The target is a tetratricopeptide repeat protein from Pseudomonadota, and the sequence used here may be just one domain of it. The site is a helical stretch near its C-terminal end, together with the loop that follows.

Target sequence: MLWGTLVHTAVAVDMIDTSIVQKSLQSGNTSTALQQVDALLEVRPDSPELLFVKARVLVASGAEDAAIGLYEQLIVDHPGMPEPYNNLSVLYAARGDTARAAELLQRALEIHPVYSTIYRNLSQVYADRAIAAYRKALRSDSSEPATPRAPLELSPIRSLTHPGGRNP

The starting design, a 70-residue minibinder: MTREDKFIAALEKLADEYADRPPGDPGSIPRDEIVALMKRFGVDTTPDKKVDSALRIAYQLLLVRRLANQ

Predicted structure:
């Protein structure tokens, strides 16, 4: 009886803790969101859900290199999670490194072959890379400088997959 | 924008138009449409390899757009 009550309370706290950080992030309070997620990580330093949320907070605060580090840590420690591969690819694509973005998205689809956001992102990367290769081929007959292309903007994933929330 | 950039933007638009059609007929963008587009933007069509590359790119763009619409 008493033991079962403690288990339910602990599960509810975990869900609420993630929601609190997400609320601060959505309100634009990134320093508050960072303080909240860091406090929770002191208790659960290996929680993939908290590390994923922290990486998103770091992106929103402009600390992209730190966010890249966290997504890479998640990939090493939890290689069966596709969402960190996707969000890392978003950061590399925005920097123009579409080769690395494609590699990450391909790995993510090996984990979850029907993840629609990841599939659409990979399709965009393939199209962008095909265009870039063709531009280079067309310009081999021209001395004109190439016009820089806008960075490729892919779609990030906001939360880890839950039962009933994942699109098969 | 260079003429090549304008041509590539036109290829993307053409792929969008074909992707909005029901699948199967036509299955891909006709070669004559690609050649006409290349001529419109001043892209040399004399080497068959340039036309073939434009066709391959157009087909890849079409496939990507159709997948994105699923």
């Amino acid at each position: 009886m008493l033991w079962g009550t403690l288990v339910h309370t602990a599960v509810a706290v975990d869900m609420i803790d993630t929601s609190i950080v997400q609320k601060s992030l959505q309100s634009g309070n990134t320093s508050t969101a960072l303080q909240q997620v860091d406090a929770l990580l002191e208790v659960r330093p290996d929680s993939p859900e908290l590390l994923f949320v922290k990486a998103r907070v770091l992106v929103a605060s402009g600390a992209e290199d730190a966010a890249i580090g966290l997504y890479e840590q998640l990939i090493v420690d939890h290689p069966g999670m596709p969402e960190p591969y996707n969000n890392l690819s978003v950061l590399y694509a925005a920097r123009g490194d579409t080769a690395r973005a494609a590699e990450l998205l391909q790995r993510a689809l090996e984990i979850h072959p029907v993840y629609s956001t990841i599939y659409r992102n990979l399709s965009q990367v393939y199209a962008d890379r095909a265009i870039a290769a063709y531009r280079k081929a067309l310009r081999s007959d021209s001395s004109e400088p190439a016009t820089p292309r806008a960075p490729l903007e892919l779609s990030p994933i906001r939360s880890l997959t839950h039962p009933g929330g994942r699109n098969p | 924008m260079t003429r090549e950039d304008k041509f590539i933007a036109a290829l993307e638009k053409l792929a969008d138009e074909y992707a909005d059609r029901p699948p199967g007929d036509p299955g891909s963008i006709p070669r004559d449409e690609i050649v006409a587009l290349m001529k419109r933007f001043g892209v040399d069509t004399t080497p068959d390899k340039k036309v073939d590359s434009a066709l391959r790119i157009a087909y890849q763009l079409l496939l990507v757009r159709r997948l994105a619409n699923q």

All structures here are computed, and every effect on binding is a prediction drawn from the modelled interface, with nothing measured.

At the start, the binder meets the target with its first and third helices. On helix 1, Glu4 lies against target Leu138, Phe7 against Tyr134 and Leu138, and Ile8 against Ile131 and Arg135. Binder Asp5 forms a salt bridge with target Arg135 and a hydrogen bond to Thr147. Helix 3 runs along the site, from a salt bridge between binder Lys50 and target Asp141 to a contact between binder Leu67 and target Tyr119. In between, binder Ser53, Ala54 and Ile57 gather around target Tyr134, and binder Val64 rests on target Ser123.

Relative to the starting design, p.Leu14Arg seems to leave predicted complex formation unaffected. Neither leucine nor arginine at this helix 1 position keeps a steady hold on the target. Elsewhere, binder Phe7 lets go of target Leu138 and the Lys50 salt bridge disappears, without evident cost. The edit is not kept.

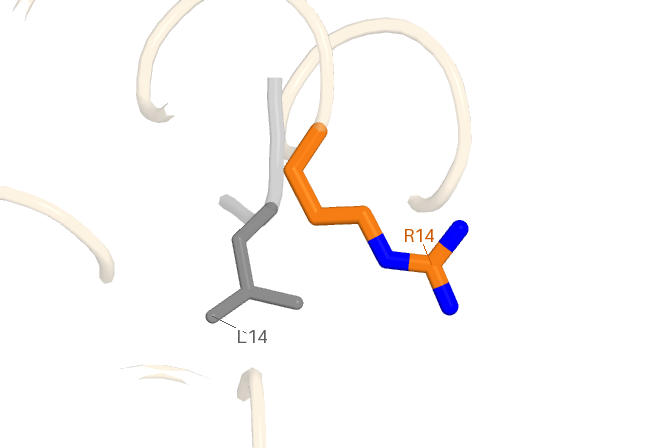
Binder edit p.Leu14Arg, with the old side chain in gray and the new in orange; target residues, blue in these close-ups, are too distant to appear here. Here and below, any dashes link polar atoms that lie close in one sampled model; the description keeps to bonds found in a majority of the models.

The variant p.Lys50Asp/p.Val64Ala is a predicted regression from the starting design. Aspartate puts a negative charge where lysine paired with target Asp141, and alanine shortens the side chain resting on target Ser123. Charge repulsion is a plausible cause, but the complex cannot be modelled reliably and the two effects cannot be separated. Both edits are dropped.

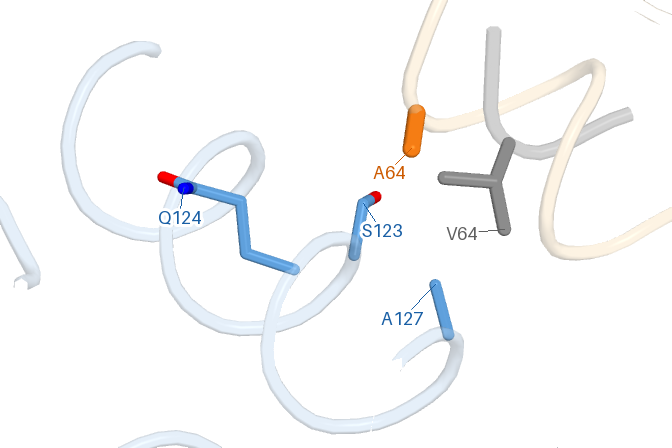
Binder edit p.Val64Ala beside target Ser123, Gln124 and Ala127.

For p.Met38His, the predicted binding verdict is unfavorable. Met38, on binder helix 2, only grazes target Tyr134, and the histidine variant has no dependable placement on the target. So faint a contact does not explain the result, though a polar ring might disturb the binder's own packing. Methionine stays.

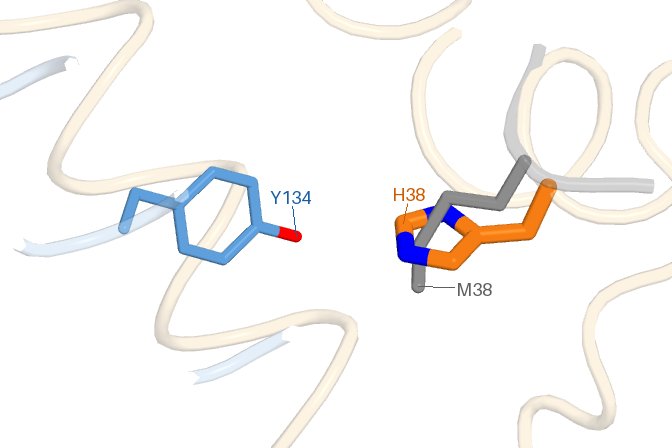
Binder edit p.Met38His near target Tyr134, with the variant laid onto the earlier design's pose.

The thing to know about p.Lys50Tyr/p.Val64Ile is that it leaves the predicted interaction about where it was. Tyrosine gives up the charge that paired with target Asp141, and isoleucine adds bulk beside target Ser123. The pose is uncertain, so the new contacts are unknown, but the tie suggests that this salt bridge is dispensable. The starting design remains the best design so far.

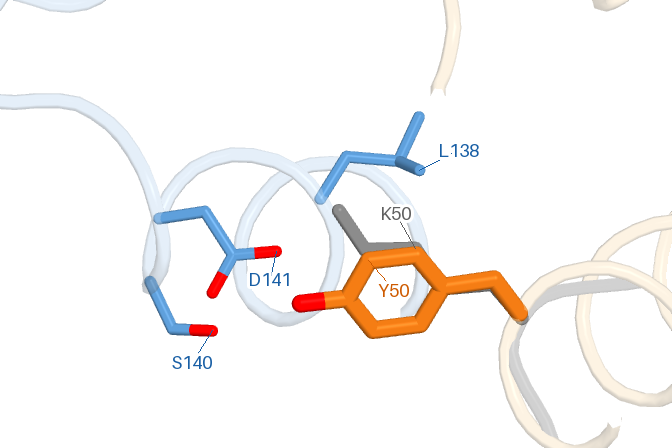
Binder edit p.Lys50Tyr near target Leu138, Ser140 and Asp141, with the variant laid onto the earlier design's pose.

Relative to the starting design, p.Ile57Leu/p.Gln70Arg is predicted to favor complex formation. In the middle of helix 3, Ile57 lay against target Ala130 and Tyr134; leucine keeps both and also reaches Ile131. It has the same volume as isoleucine but branches farther from the backbone, which may suit this nonpolar patch better. Binder Ile8 now meets target Tyr134, Leu61 meets Ala127, and Val64 meets Tyr126, while the Phe7 contact with Leu138 and the Lys50 salt bridge are lost. Binder residue 70, at the chain's end, makes no lasting contact in either form. The contacts point toward the leucine, although the edits were made together. Both are carried forward.

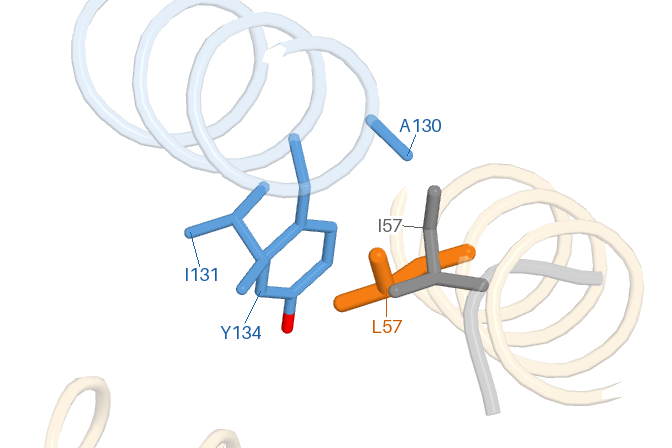
Binder edit p.Ile57Leu against target Ala130, Ile131 and Tyr134.

The variant p.Glu12Lys/p.Ser53Asp is predicted to fall far behind the best design so far. Binder Glu12 only brushed target Ile131, whereas Ser53 sat against the ring of Tyr134. No trustworthy pose emerges. A carboxylate pressed against an aromatic face would shed water with little in return, but the charge reversal on helix 1 could also be responsible. Neither edit is kept.

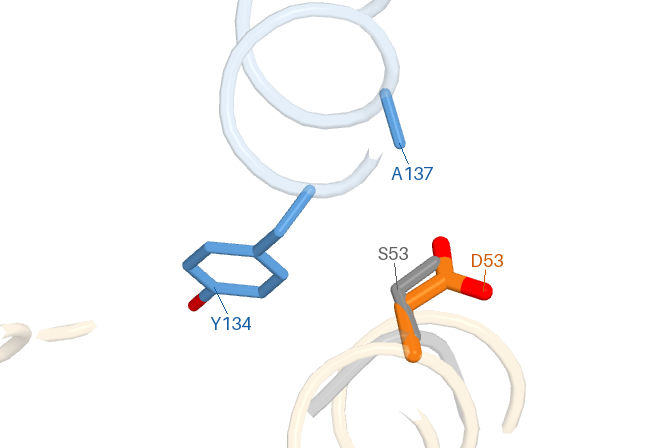
Binder edit p.Ser53Asp near target Tyr134 and Ala137, with the variant laid onto the earlier design's pose.

For p.Glu4Ser/p.Leu57Met, the computed verdict is strongly unfavorable. Serine removes a like-charge pairing with target Glu144, but also most of the side chain that lay on target Leu138. Methionine puts a longer, more flexible chain where leucine fitted against target Ala130, Ile131 and Tyr134. Either could cost packing, and the model is too uncertain to say which. Both are discarded.

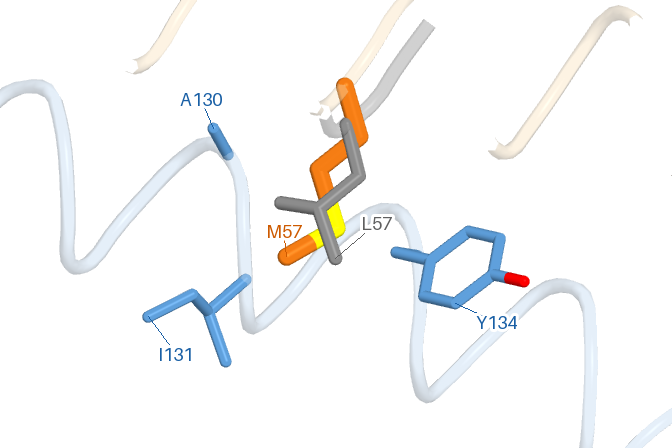
Binder edit p.Leu57Met beside target Ala130, Ile131 and Tyr134.

On its own, p.Leu57Val greatly weakens the predicted interaction. The variant does not settle convincingly on the target. Valine is still hydrophobic, but it is shorter and branches next to the backbone, so it probably cannot fill the space among target Ala130, Ile131 and Tyr134. Leucine stays.

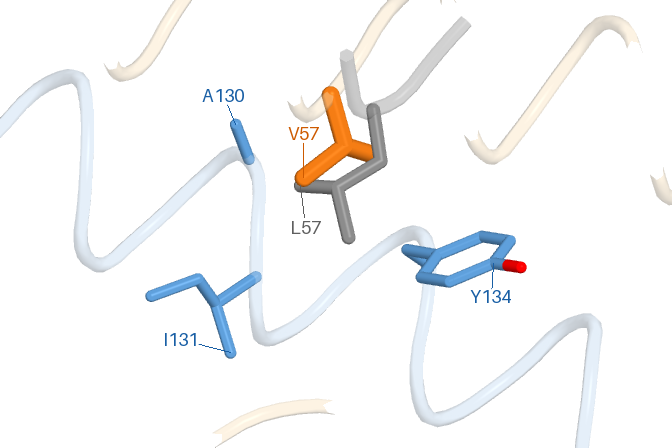
Binder edit p.Leu57Val beside target Ala130, Ile131 and Tyr134.

Relative to the best design so far, p.Leu57Gln seems to strongly disfavor complex formation in the model. Again the binder's placement is unresolved. Glutamine has the length that valine lacks, but it brings a polar amide into a patch with few hydrogen-bond partners. Taken together, the substitutions suggest that this position needs both the right shape and a nonpolar surface. The edit is rejected.

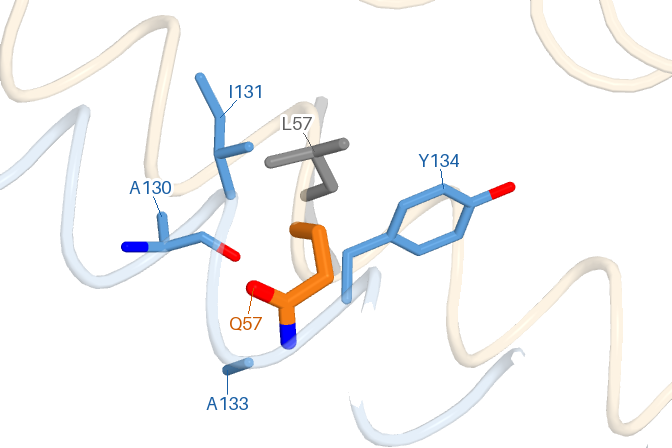
Binder edit p.Leu57Gln near target Ala130, Ile131, Ala133 and Tyr134, with the variant laid onto the earlier design's pose.

The variant p.Ile8Met/p.Lys50Gln is a large predicted regression. Binder Ile8 was nestled among target Ile131, Tyr134 and Arg135, while Lys50 touched target Asp141 without forming a salt bridge. There is no reliable structure to inspect. Since an earlier variant gave up Lys50 without penalty, losing the compact isoleucine is the likelier cause, though that is unproven. Neither edit is retained.

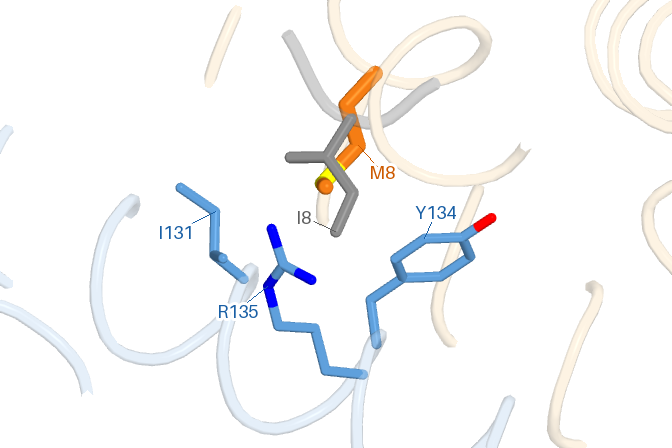
Binder edit p.Ile8Met beside target Ile131, Tyr134 and Arg135.

Looking at p.Ile8Phe/p.Ser53Ile, the predicted verdict is unfavorable. Both edits enlarge binder side chains that already touch target Tyr134, one from helix 1 and one from helix 3. Crowding around that ring is a reasonable guess, but the pose is too doubtful to confirm it or to single out either edit. Both are set aside.

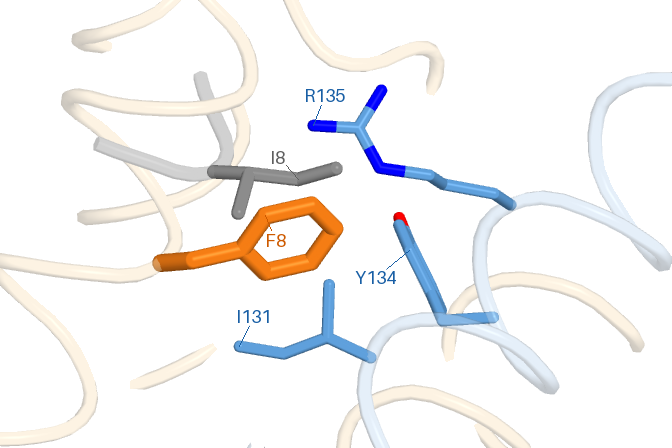
Binder edit p.Ile8Phe beside target Ile131, Tyr134 and Arg135.

The thing to know about p.Ser53Ala is that it strengthens the predicted interaction. Alanine rests on target Tyr134 just as serine did, but without a hydroxyl to bury against the ring. It also favors helical structure more than serine does, which may steady helix 3. Farther along, binder Arg70 now lies against target Tyr119. The gain belongs to this single edit, which is carried forward.

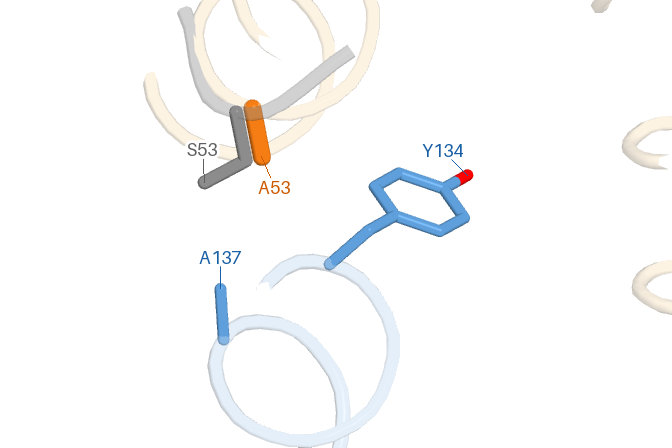
Binder edit p.Ser53Ala beside target Tyr134 and Ala137.

Relative to the best design so far, p.Ser28Glu/p.Val64Ala seems to favor complex formation in the prediction. Binder residue 28 lies in a loop and stays clear of the target in both forms. Val64 touched target Ser123, Tyr126 and Ala127; alanine gives up Tyr126, keeps the others and adds a backbone hydrogen bond to Ser123. Binder Leu61 also reaches target Ile131, so the smaller side chain may let the helices draw closer. The same alanine appeared earlier in a variant that fared worse, which may reflect its partner Asp50 or the different background. Neither edit is isolated here, and both are kept.

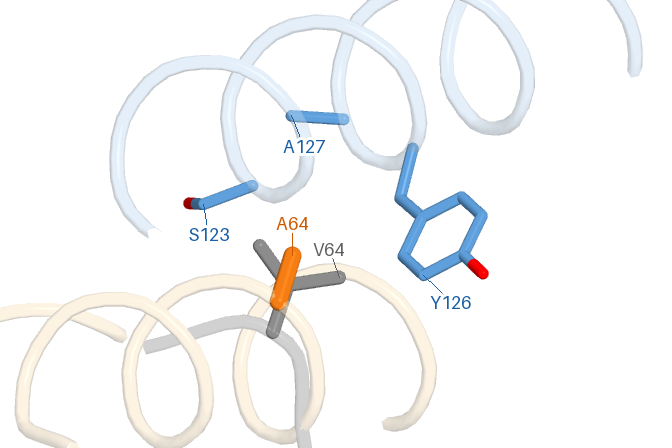
Binder edit p.Val64Ala against target Ser123, Tyr126 and Ala127.

The variant p.Ala53Val brings no clear predicted change from the best design so far. Valine keeps the contact with target Tyr134 and extends to Ala137, while a salt bridge that binder Lys49 has by now formed with target Asp141 is lost. There appears to be room for a little more nonpolar bulk, but no reward for it. Alanine stays.

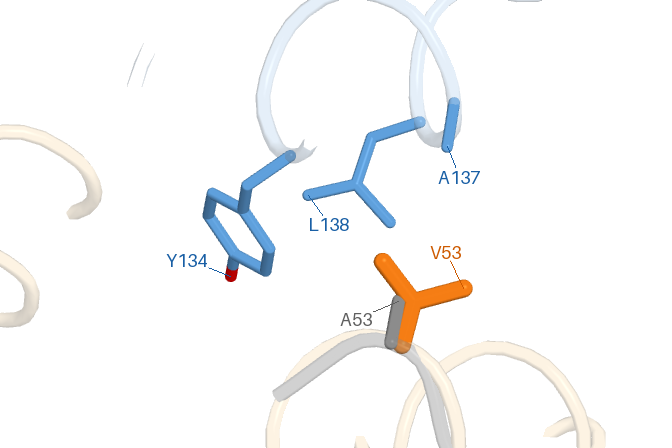
Binder edit p.Ala53Val beside target Tyr134, Ala137 and Leu138.

For p.Val35Ile/p.Arg70Gln, the computed verdict is neutral. Binder residue 35, on helix 2, is away from the interface either way, and glutamine lies on target Tyr119 as arginine did. Binder Leu61 loses target Ile131 and Ala64 loses Ala127, with no clear penalty. The edits are not adopted.

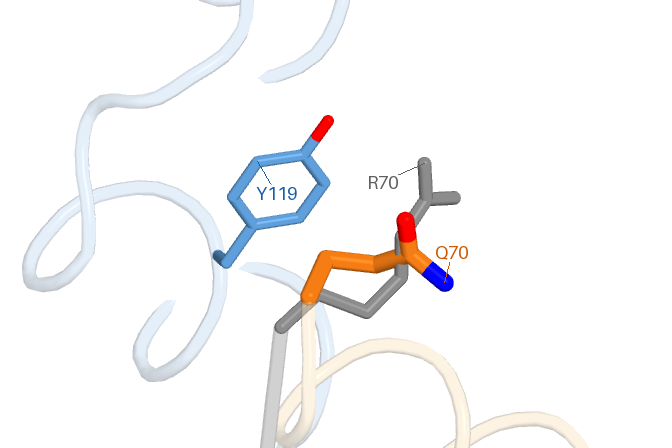
Binder edit p.Arg70Gln next to target Tyr119.

The pair p.Ala53Ile/p.Leu67Ser greatly weakens the predicted interaction. Binder Leu67 was cradled by target Tyr119, Leu122 and Tyr126, whereas the small, polar serine only skims Tyr119 and Ser123. Isoleucine at position 53 spreads across target Tyr134, Ala137 and Leu138, yet binder Phe7 loses Tyr134, Lys50 loses Leu138, and the Lys49 salt bridge breaks. Emptying the hydrophobic patch is an obvious suspect, but isoleucine may also push its neighbors away. Both edits are dropped.

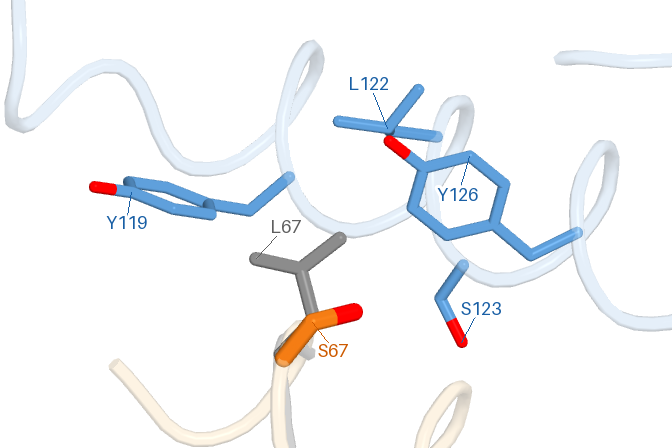
Binder edit p.Leu67Ser beside target Tyr119, Leu122, Ser123 and Tyr126.

Relative to the best design so far, p.Ala54Glu is predicted to strongly disfavor complex formation. Binder Ala54 by now makes only glancing contact with target Tyr134. With glutamate the binder shifts on the target, the new side chain just reaches target Ala133, and binder Lys49 and Lys50 lose Asp141 and Leu138, respectively. A residue that contributes little contact can still matter, probably because there is no room for a long, charged replacement. Alanine stays.

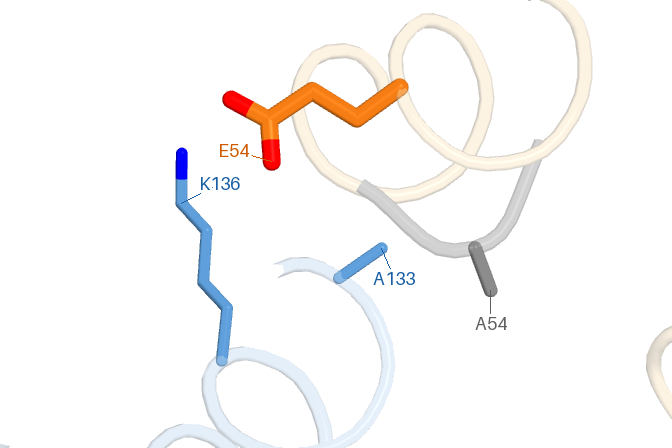
Binder edit p.Ala54Glu near target Ala133 and Lys136, with the old binder laid onto the new pose.

The variant p.Ile29Val/p.Arg70Gln is predicted to be level with the best design so far. Binder residue 29 sits in a loop with no steady target contact before or after, and glutamine again takes arginine's place on target Tyr119. That contact does not seem to need a positive charge. Neither edit is kept.

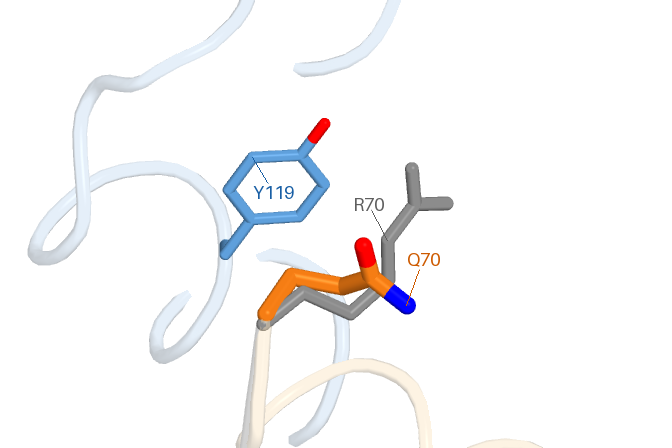
Binder edit p.Arg70Gln alongside target Tyr119.

Looking at p.Ile34Val/p.Arg70Gln, the predicted verdict is neutral. Trimming binder residue 34 on helix 2 alters no direct contact, and glutamine still lies on target Tyr119. The salt bridge from binder Lys49 to target Asp141 disappears without apparent cost. These edits are also left out.

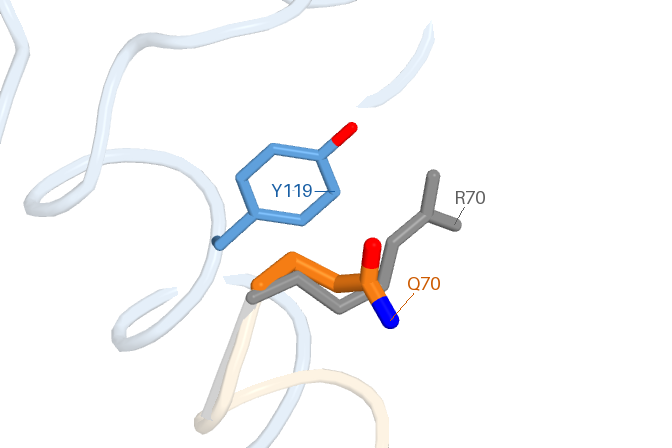
Binder edit p.Arg70Gln by target Tyr119.

The best design overall carries p.Ser28Glu/p.Ser53Ala/p.Ile57Leu/p.Val64Ala/p.Gln70Arg. It is predicted to bind far better than the starting design, and its interface is modelled with confidence.

Final sequence: MTREDKFIAALEKLADEYADRPPGDPGEIPRDEIVALMKRFGVDTTPDKKVDAALRLAYQLLLARRLANR

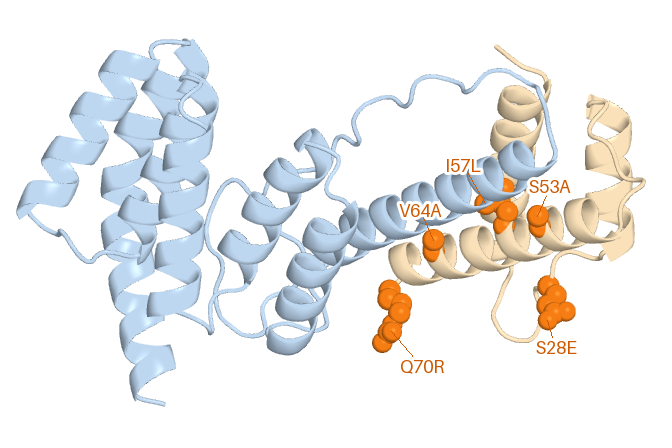
The whole final complex, with the target in pale blue, the binder in pale orange and side chains that differ from the start as orange spheres.

The predictions favor a binder that lays closely fitted, nonpolar side chains along the target helix. At the center, target Ala130, Ile131 and Tyr134 are best served by leucine at binder position 57, with Phe7, Ile8 and Leu61 packed nearby. Near the end of helix 3, Leu67 covers target Tyr119, Leu122 and Tyr126. Both Ile8 and Leu67 look worth preserving, although each was changed only alongside another edit. Where the helices pass close together, the predictions favor small residues: alanine at 53, where valine is tolerated, alanine at 54 and, less certainly, alanine at 64.

Charged contacts lie at the rim. Binder Asp5 pairs with target Arg135 in both the starting and final models but was never varied, while salt bridges to target Asp141 can be lost with no predicted cost, and binder position 70 accepts glutamine or arginine. The changes to avoid are a shorter or polar side chain at 57, glutamate at 54 and histidine at 38. Evidence from paired edits also argues against aspartate at 50 or 53 and against added bulk around target Tyr134.